Interviewer: What chemical problem does this site pose?

Designer: The target, the pyrroloquinoline quinone biosynthesis peptide chaperone PqqD from Alphaproteobacteria, mixes greasy side chains with acidic ones across its helices and an adjoining loop. A nanobody has to cover the greasy surface without stranding those charges away from water. Every structure and change in binding discussed here is a computational prediction, not an observation.

Interviewer: The target sequence is: MNLTPASIPRLARHVRFRFDTARNCHVLLAPERVVMPDPIAVAILEACDGTTDITTIADRLAARYQAPIEAVLADCLEMLDDLATKGMIAS

The starting nanobody is: EVQLLESGGGLVQAGDSLRLSCAASGRTSSIRSMGWFRQAPGKEREFVAAIYLITGTTYYADSVKGRFTISRDNAKNTVYLQMNSLKPEDTAIYYCAANGSWDRFYISDESDYDYWGQGTQVTVSS

This is the structural model for those sequences.
Amino acid sequence: MNLTPASIPRLARHVRFRFDTARNCHVLLAPERVVMPDPIAVAILEACDGTTDITTIADRLAARYQAPIEAVLADCLEMLDDLATKGMIAS
Amino acid sequence: EVQLLESGGGLVQAGDSLRLSCAASGRTSSIRSMGWFRQAPGKEREFVAAIYLITGTTYYADSVKGRFTISRDNAKNTVYLQMNSLKPEDTAIYYCAANGSWDRFYISDESDYDYWGQGTQVTVSS
Repeated sequence: MNLTPASIPRLARHVRFRFDTARNCHVLLAPERVVMPDPIAVAILEACDGTTDITTIADRLAARYQAPIEAVLADCLEMLDDLATKGMIAS
Repeated sequence: EVQLLESGGGLVQAGDSLRLSCAASGRTSSIRSMGWFRQAPGKEREFVAAIYLITGTTYYADSVKGRFTISRDNAKNTVYLQMNSLKPEDTAIYYCAANGSWDRFYISDESDYDYWGQGTQVTVSS
């Protein structure tokens, strides 16, 4: 695990995140993989703008969905660290 | 481990309403979505409805849109399926299911649900 709550994530240069109208879902695309993120994963990815740290992302999402901050932060770290290991997220 | 327990099934007449409940226990913090599938005699199990717990986003099969409503009570780790305007075609065993994976969002595909209840019978007579 290389990401911390202070990390500032962004999509890696080769990764595209978009809504796929043919599949009617969001997709995260890289040369060798396709990921179909669930709704909270979509919200996390939309917040990965290269200027916002993971703590702030978690705070915003916890407030938006009235969810416990500790749970949202854990979800952010788990998901983004997995994507970083796969080369799909940079910080 | 996660256990799911359905309740609220029964025998009703066409046009009636019925409310199913599904209570989750065990490691409930790992659950990201919950939903309902149903299986009529001689048919394949089919998607009915699902809800993503933290956002409240809902999904419905076309055959039940406008008649069924899925809802959640996160404090009780419980989801509900309110079934209105029931038809004989709605007769089935209704199964609660739960998914903990964030990276495979195939809400209507039963193969992506990790946890299943034992089912509750709903019978709609004419």

With each chain numbered sequentially, not by an antibody scheme, where do they meet?

Designer: In the binder's CDR1, R32 forms salt bridges with target D38 and D75. In CDR2, Y52, I54 and T55 cover target D38, P39, I40 and Y65. In CDR3, W102 lies among target V35, A41, M79 and L83, while F105 and Y106 meet target M36. Each trial mutates the template, meaning the best binder so far, and is judged against it.

Interviewer: What does I54→N in CDR2 do?

Designer: It ranks far worse. Isoleucine rests against target I40 and Y65, whereas the asparagine variant cannot be placed reliably. A polar amide is probably a poor match for that nonpolar patch.

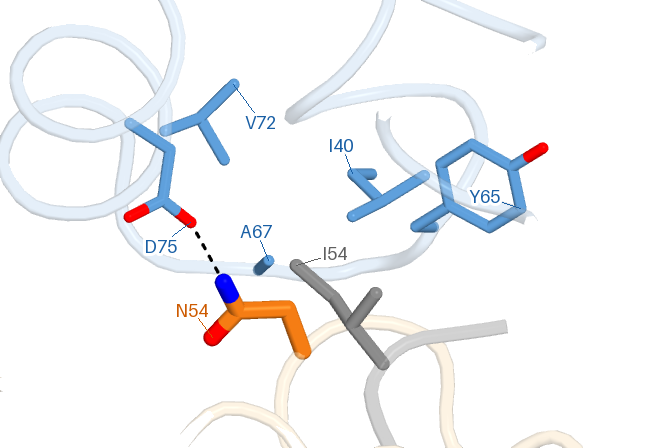
I54→N beside target I40, Y65 and V72, with the old side chain gray, the new one orange and target residues blue. Throughout, dashed lines are the polar contacts of just the one model drawn; the description keeps to bonds found in a majority of the models.

Interviewer: And T55→D with Y59→K, both in CDR2?

Designer: The pair ranks about the same. Position 55 gives up target Y65 and only grazes P39, position 59 loses its faint touch on that proline, and binder R32 loses its bridge to target D75. The contacts don't explain why this costs so little.

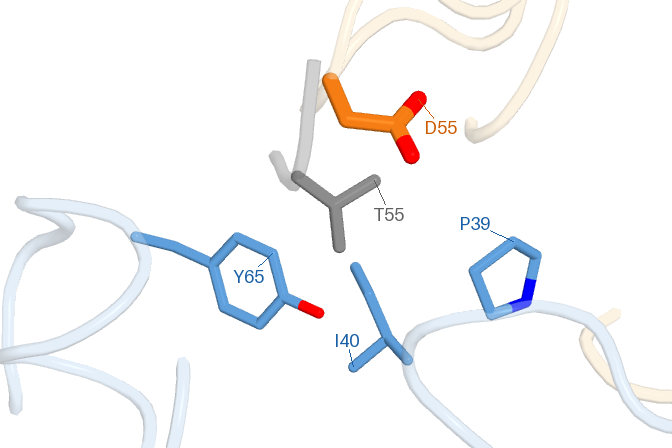
T55→D near target P39, I40 and Y65.

Interviewer: What about T55→M with D103→V in CDR3?

Designer: That design is far less likely to bind, by the model. In the template, T55 touches target Y65 and D103 sits near the like-charged target D82. Removing a repulsion sounds helpful, yet no dependable complex emerges, and this trial cannot separate the two mutations.

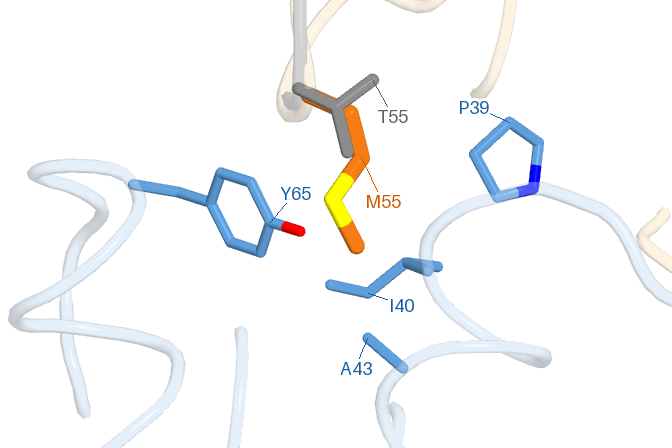
T55→M laid onto the template's pose, near target P39, I40 and Y65.

Interviewer: How does R32→P in CDR1 fare?

Designer: It comes out far behind in the prediction. Proline cannot replace arginine's salt bridges to target D38 and D75, and it also constrains the backbone. Either could explain why the binder's placement becomes uncertain.

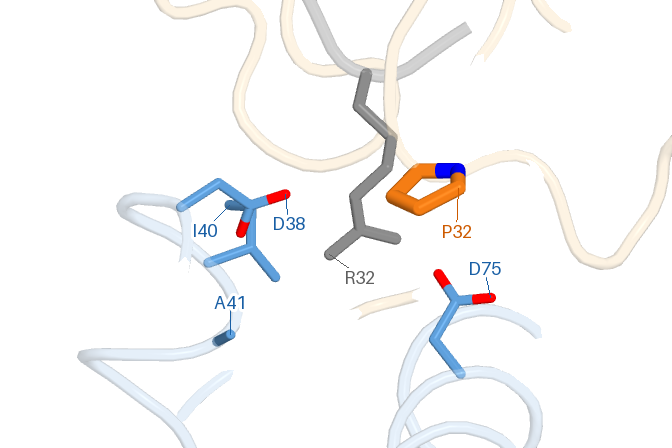
R32→P near target D38 and D75.

Interviewer: Suppose Y52→W in CDR2 comes with W102→V in CDR3?

Designer: Expect a much weaker binder. Y52 covers target D38 and P39, and W102 fills a hydrophobic patch while its backbone hydrogen-bonds to target D38. The variant has no trustworthy pose. Valine may be too small for that patch, though the added bulk at 52 could also matter.

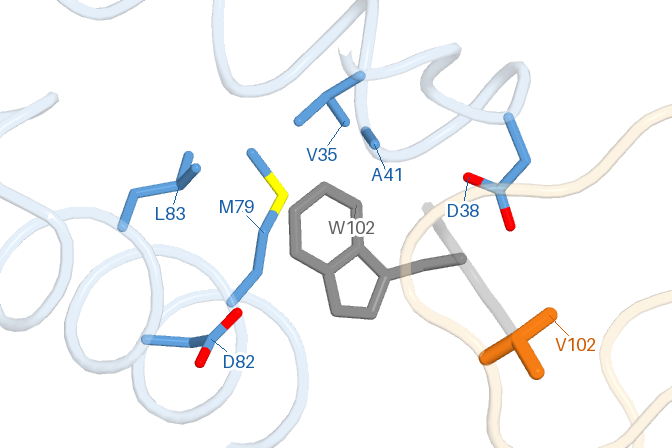
W102→V laid onto the template's pose, among target V35, A41, M79 and L83.

Interviewer: What of T55→E with S101→N in CDR3?

Designer: The prediction is essentially level. E55 keeps target Y65 and adds P39, which binder F105 lets go. Position 101 only brushes target D38 with either side chain. Neither mutation is carried forward.

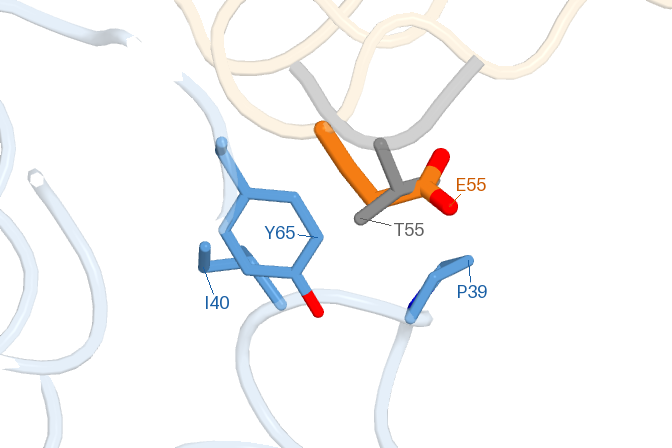
T55→E beside target P39, I40 and Y65.

Interviewer: And D103→V with F105→W, both in CDR3?

Designer: Together they rank far worse. The template's F105 lies against target D38 and P39 and shares a backbone hydrogen bond with M36, but the variant settles into no clear arrangement. D103→V now appears in two losing pairs, which makes it a suspect without isolating it.

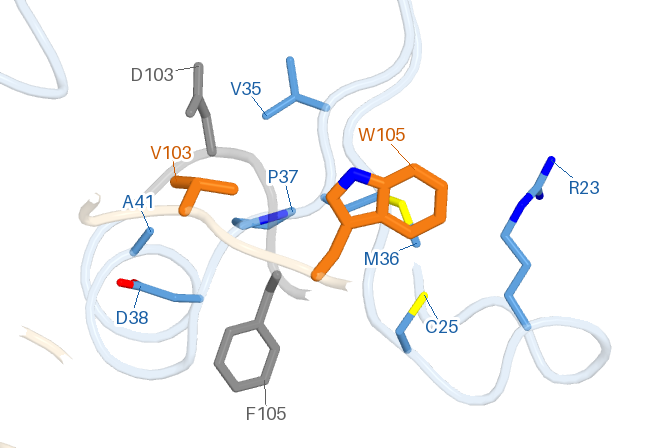
F105→W and D103→V laid onto the template's pose, near target V35, M36, P37 and D38.

Interviewer: What if F105→W is paired with Y52→Q?

Designer: The ranking hardly moves, so the template stays. W105 spreads along target M36 through P39 but loses the backbone hydrogen bond. Q52 shifts from target D38 and P39 to P39 and I40, and binder T57 also reaches P39. Tryptophan is tolerated here, which adds to the suspicion of D103→V.

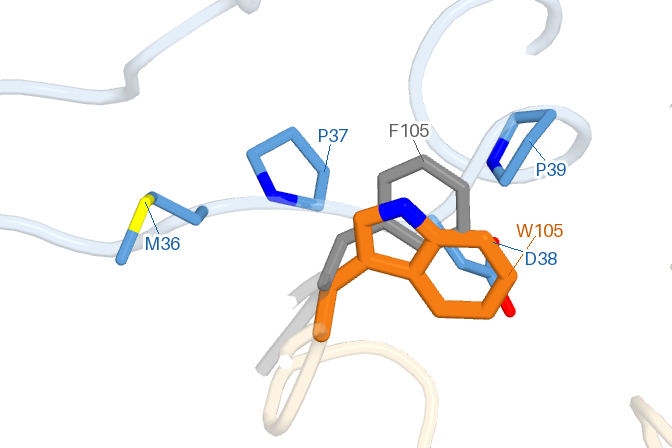
F105→W along target M36, P37, D38 and P39.

Interviewer: How about Y52→F with R104→F in CDR3?

Designer: By the model, binding becomes far less likely. Y52 loses only a hydroxyl from the ring covering target D38 and P39, and R104 merely skims target M36, yet the variant cannot be docked with confidence. The contacts offer no clear reason.

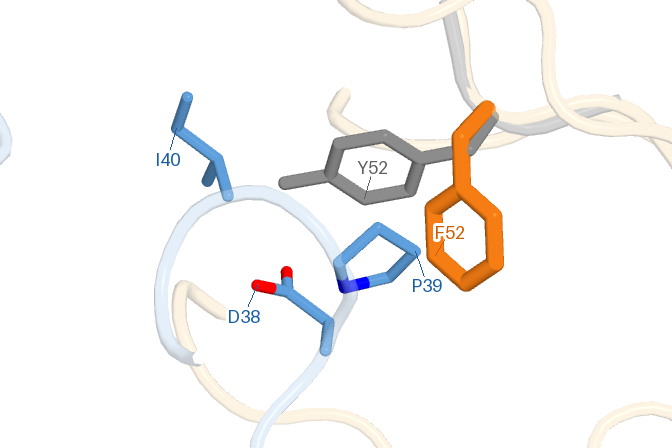
Y52→F laid onto the template's pose, near target D38, P39 and I40.

Interviewer: What happens with R32→D?

Designer: It ranks far worse. A positive side chain paired with target D38 and D75 becomes a negative one, and no convincing complex remains. Repulsion between the acids is the natural inference.

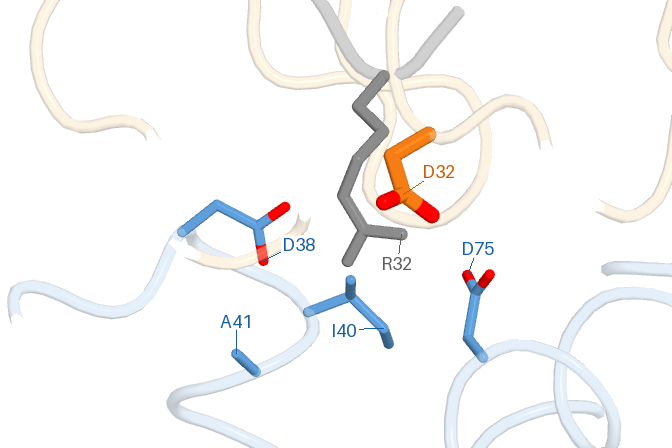
R32→D near target D38 and D75.

Interviewer: And F105→G?

Designer: It comes out far ahead in the prediction and becomes the template. Glycine gives up the ring's contacts with target D38 and P39 but keeps the backbone hydrogen bond to M36. Binder R104 gains its own backbone bond to M36, and binder T57 settles against P39, although W102 loses target A41 and Y106 loses target M36. Glycine's small size and flexibility may let the two backbones pair more closely.

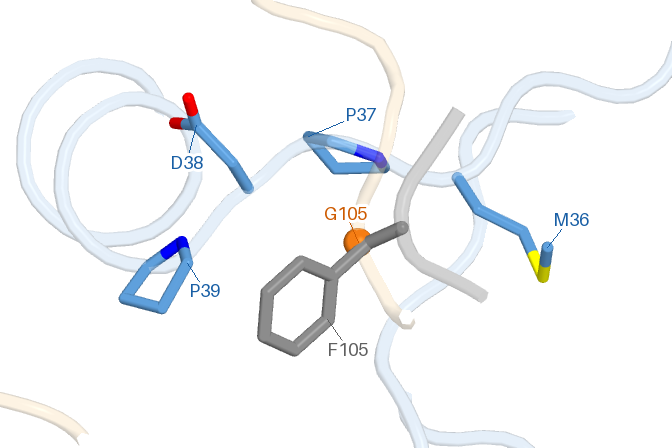
F105→G along target M36, P37, D38 and P39.

Interviewer: On that template, what does T55→N do?

Designer: It ranks worse. Threonine now touches target P39, I40 and Y65, and asparagine keeps only the last two. Binder T57 also loses P39, I54 trades target Y65 for V72, and W102 regains target A41. Poorer coverage of the proline may be the cost in this template.

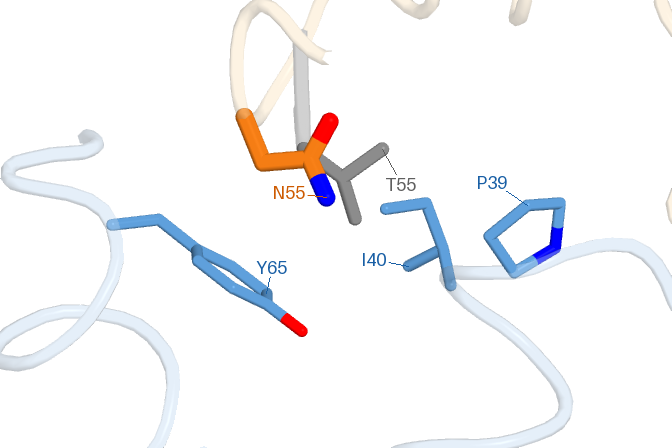
T55→N beside target P39, I40 and Y65.

Interviewer: What about R32→K?

Designer: This is expected to be a stronger binder, and it is carried forward. Arginine bridges target D38 and D75, while lysine bridges D75 and E78, so the charge may sit more comfortably against that helix. Around target D82, binder W102 exchanges a hydrogen bond for packing, and binder D103 is close again.

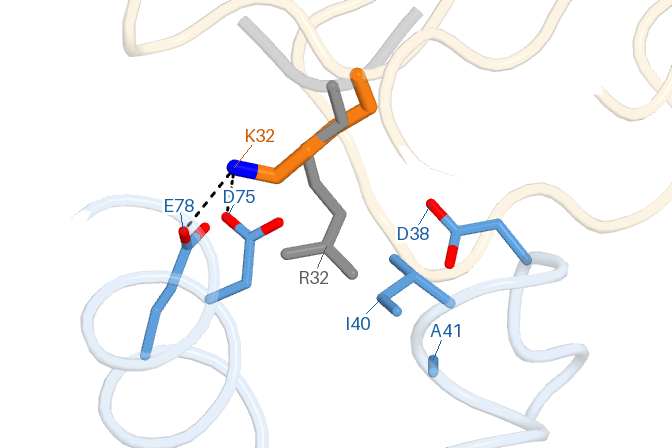
R32→K near target D38, D75 and E78.

Interviewer: And K32→L?

Designer: It falls far behind in the prediction. Leucine offers a hydrocarbon chain but no charge for target D75 and E78, and the pose becomes unreliable. Bulk alone apparently isn't enough.

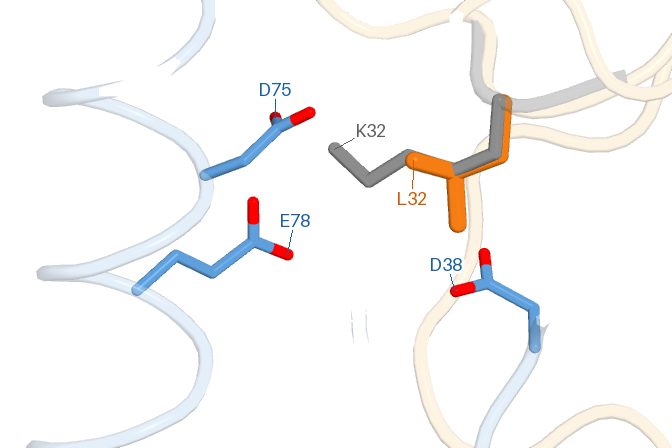
K32→L laid onto the template's pose, near target D38, D75 and E78.

Interviewer: How does K32→N do alongside T57→A in CDR2?

Designer: The combination ranks far worse. N32 makes a hydrogen bond to target D38 in place of the salt bridges, while A57 still touches target P39 as threonine does. The lost charge is the likelier cause, given the other mutations at 32, but it isn't isolated.

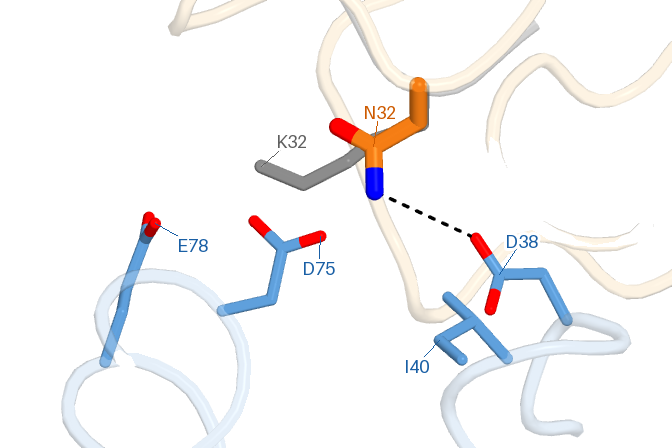
K32→N near target D38, D75 and E78.

Interviewer: What comes of T57→W with R104→M?

Designer: A much weaker binder is predicted. T57 meets target P39 and R104 bonds to the backbone of target M36, but the variant's geometry is uncertain. Tryptophan could crowd the proline, or methionine could unsettle CDR3.

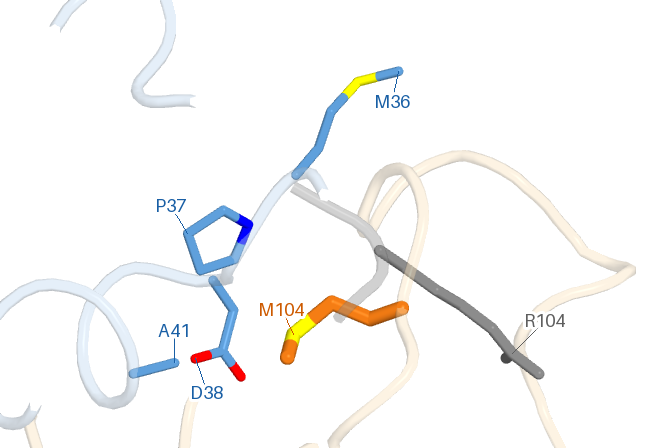
R104→M near target M36, P37 and D38.

Interviewer: And D103→L alone?

Designer: It is far less likely to bind, by the model. Leucine removes the like charge near target D82, yet no credible pose results. Aspartate may support the loop's shape or suit a water-exposed spot, though the contacts don't show why it matters.

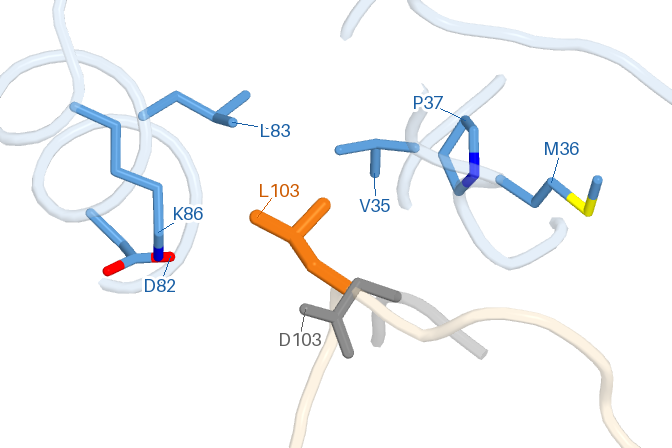
D103→L near target V35, D82 and K86.

Interviewer: What about Y52→F with I107→T in CDR3?

Designer: That ranks better, and both mutations enter the template. F52 covers target D38 and P39 just as tyrosine does, and position 107 has no lasting target contact before or after. Binder Y106 gains target C25 and P39, which suggests a loop adjustment. Neither mutation can take the credit alone.

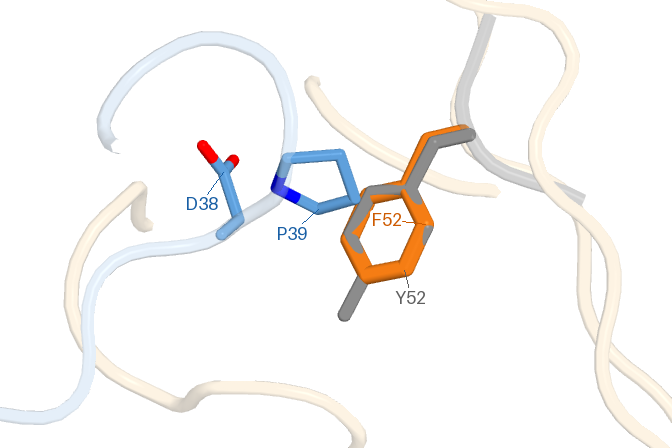
Y52→F beside target D38 and P39.

Interviewer: How does D103→Y fare?

Designer: The prediction puts it far behind. Replacing the acid near target D82 with a large aromatic ring leaves no well-defined complex. As with leucine, whatever aspartate contributes seems to outweigh the apparent repulsion.

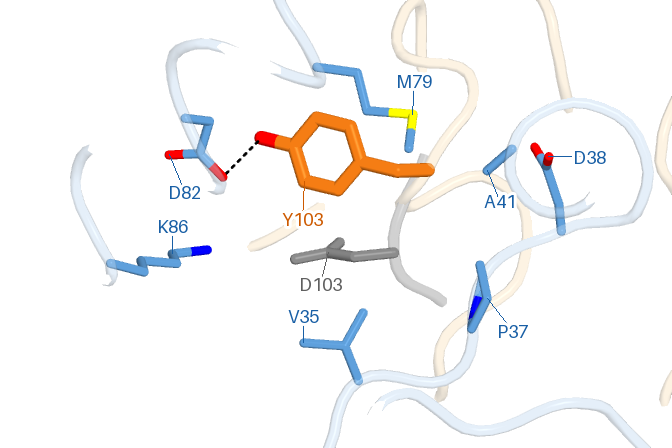
D103→Y near target V35, M79, D82 and K86.

Interviewer: Which design is best overall?

Designer: The one carrying R32→K, Y52→F, F105→G and I107→T. It ranks far better than the start, and its interface is predicted with confidence.

Its sequence is: EVQLLESGGGLVQAGDSLRLSCAASGRTSSIKSMGWFRQAPGKEREFVAAIFLITGTTYYADSVKGRFTISRDNAKNTVYLQMNSLKPEDTAIYYCAANGSWDRGYTSDESDYDYWGQGTQVTVSS

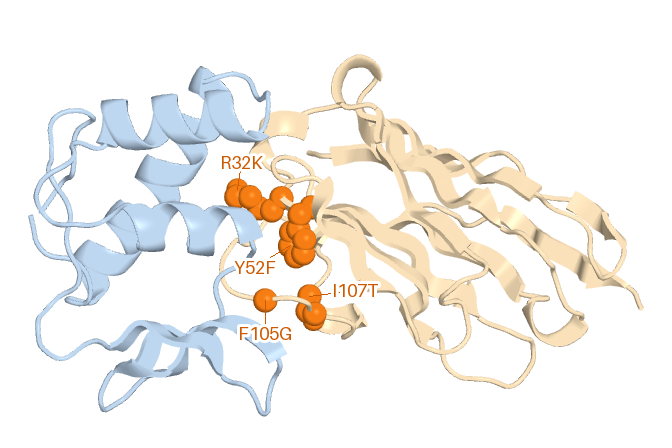
The whole final complex, with the target pale blue, the binder pale orange and side chains that differ from the start as orange spheres.

Interviewer: So what does this target want from a binder?

Designer: The predictions favor a positive charge at binder position 32, preferably lysine facing target D75 and E78. In CDR2, they favor nonpolar cover for target P39, I40 and Y65, supplied by F52, I54 and the threonines at 55 and 57, though 52 and 55 tolerate some polar replacements in paired trials.

In CDR3, they favor glycine at 105, with the backbones of 104 and 105 bonded to target M36. The best design also keeps the large ring of W102 against target V35, M79 and L83, and Y106 against target C25 and P39, although neither is tested alone.

By the model, the things to avoid are a neutral or acidic residue at 32, a polar amide at 54, a bulky ring at 105, and a hydrophobic or aromatic replacement for D103, however awkward its charge looks beside target D82.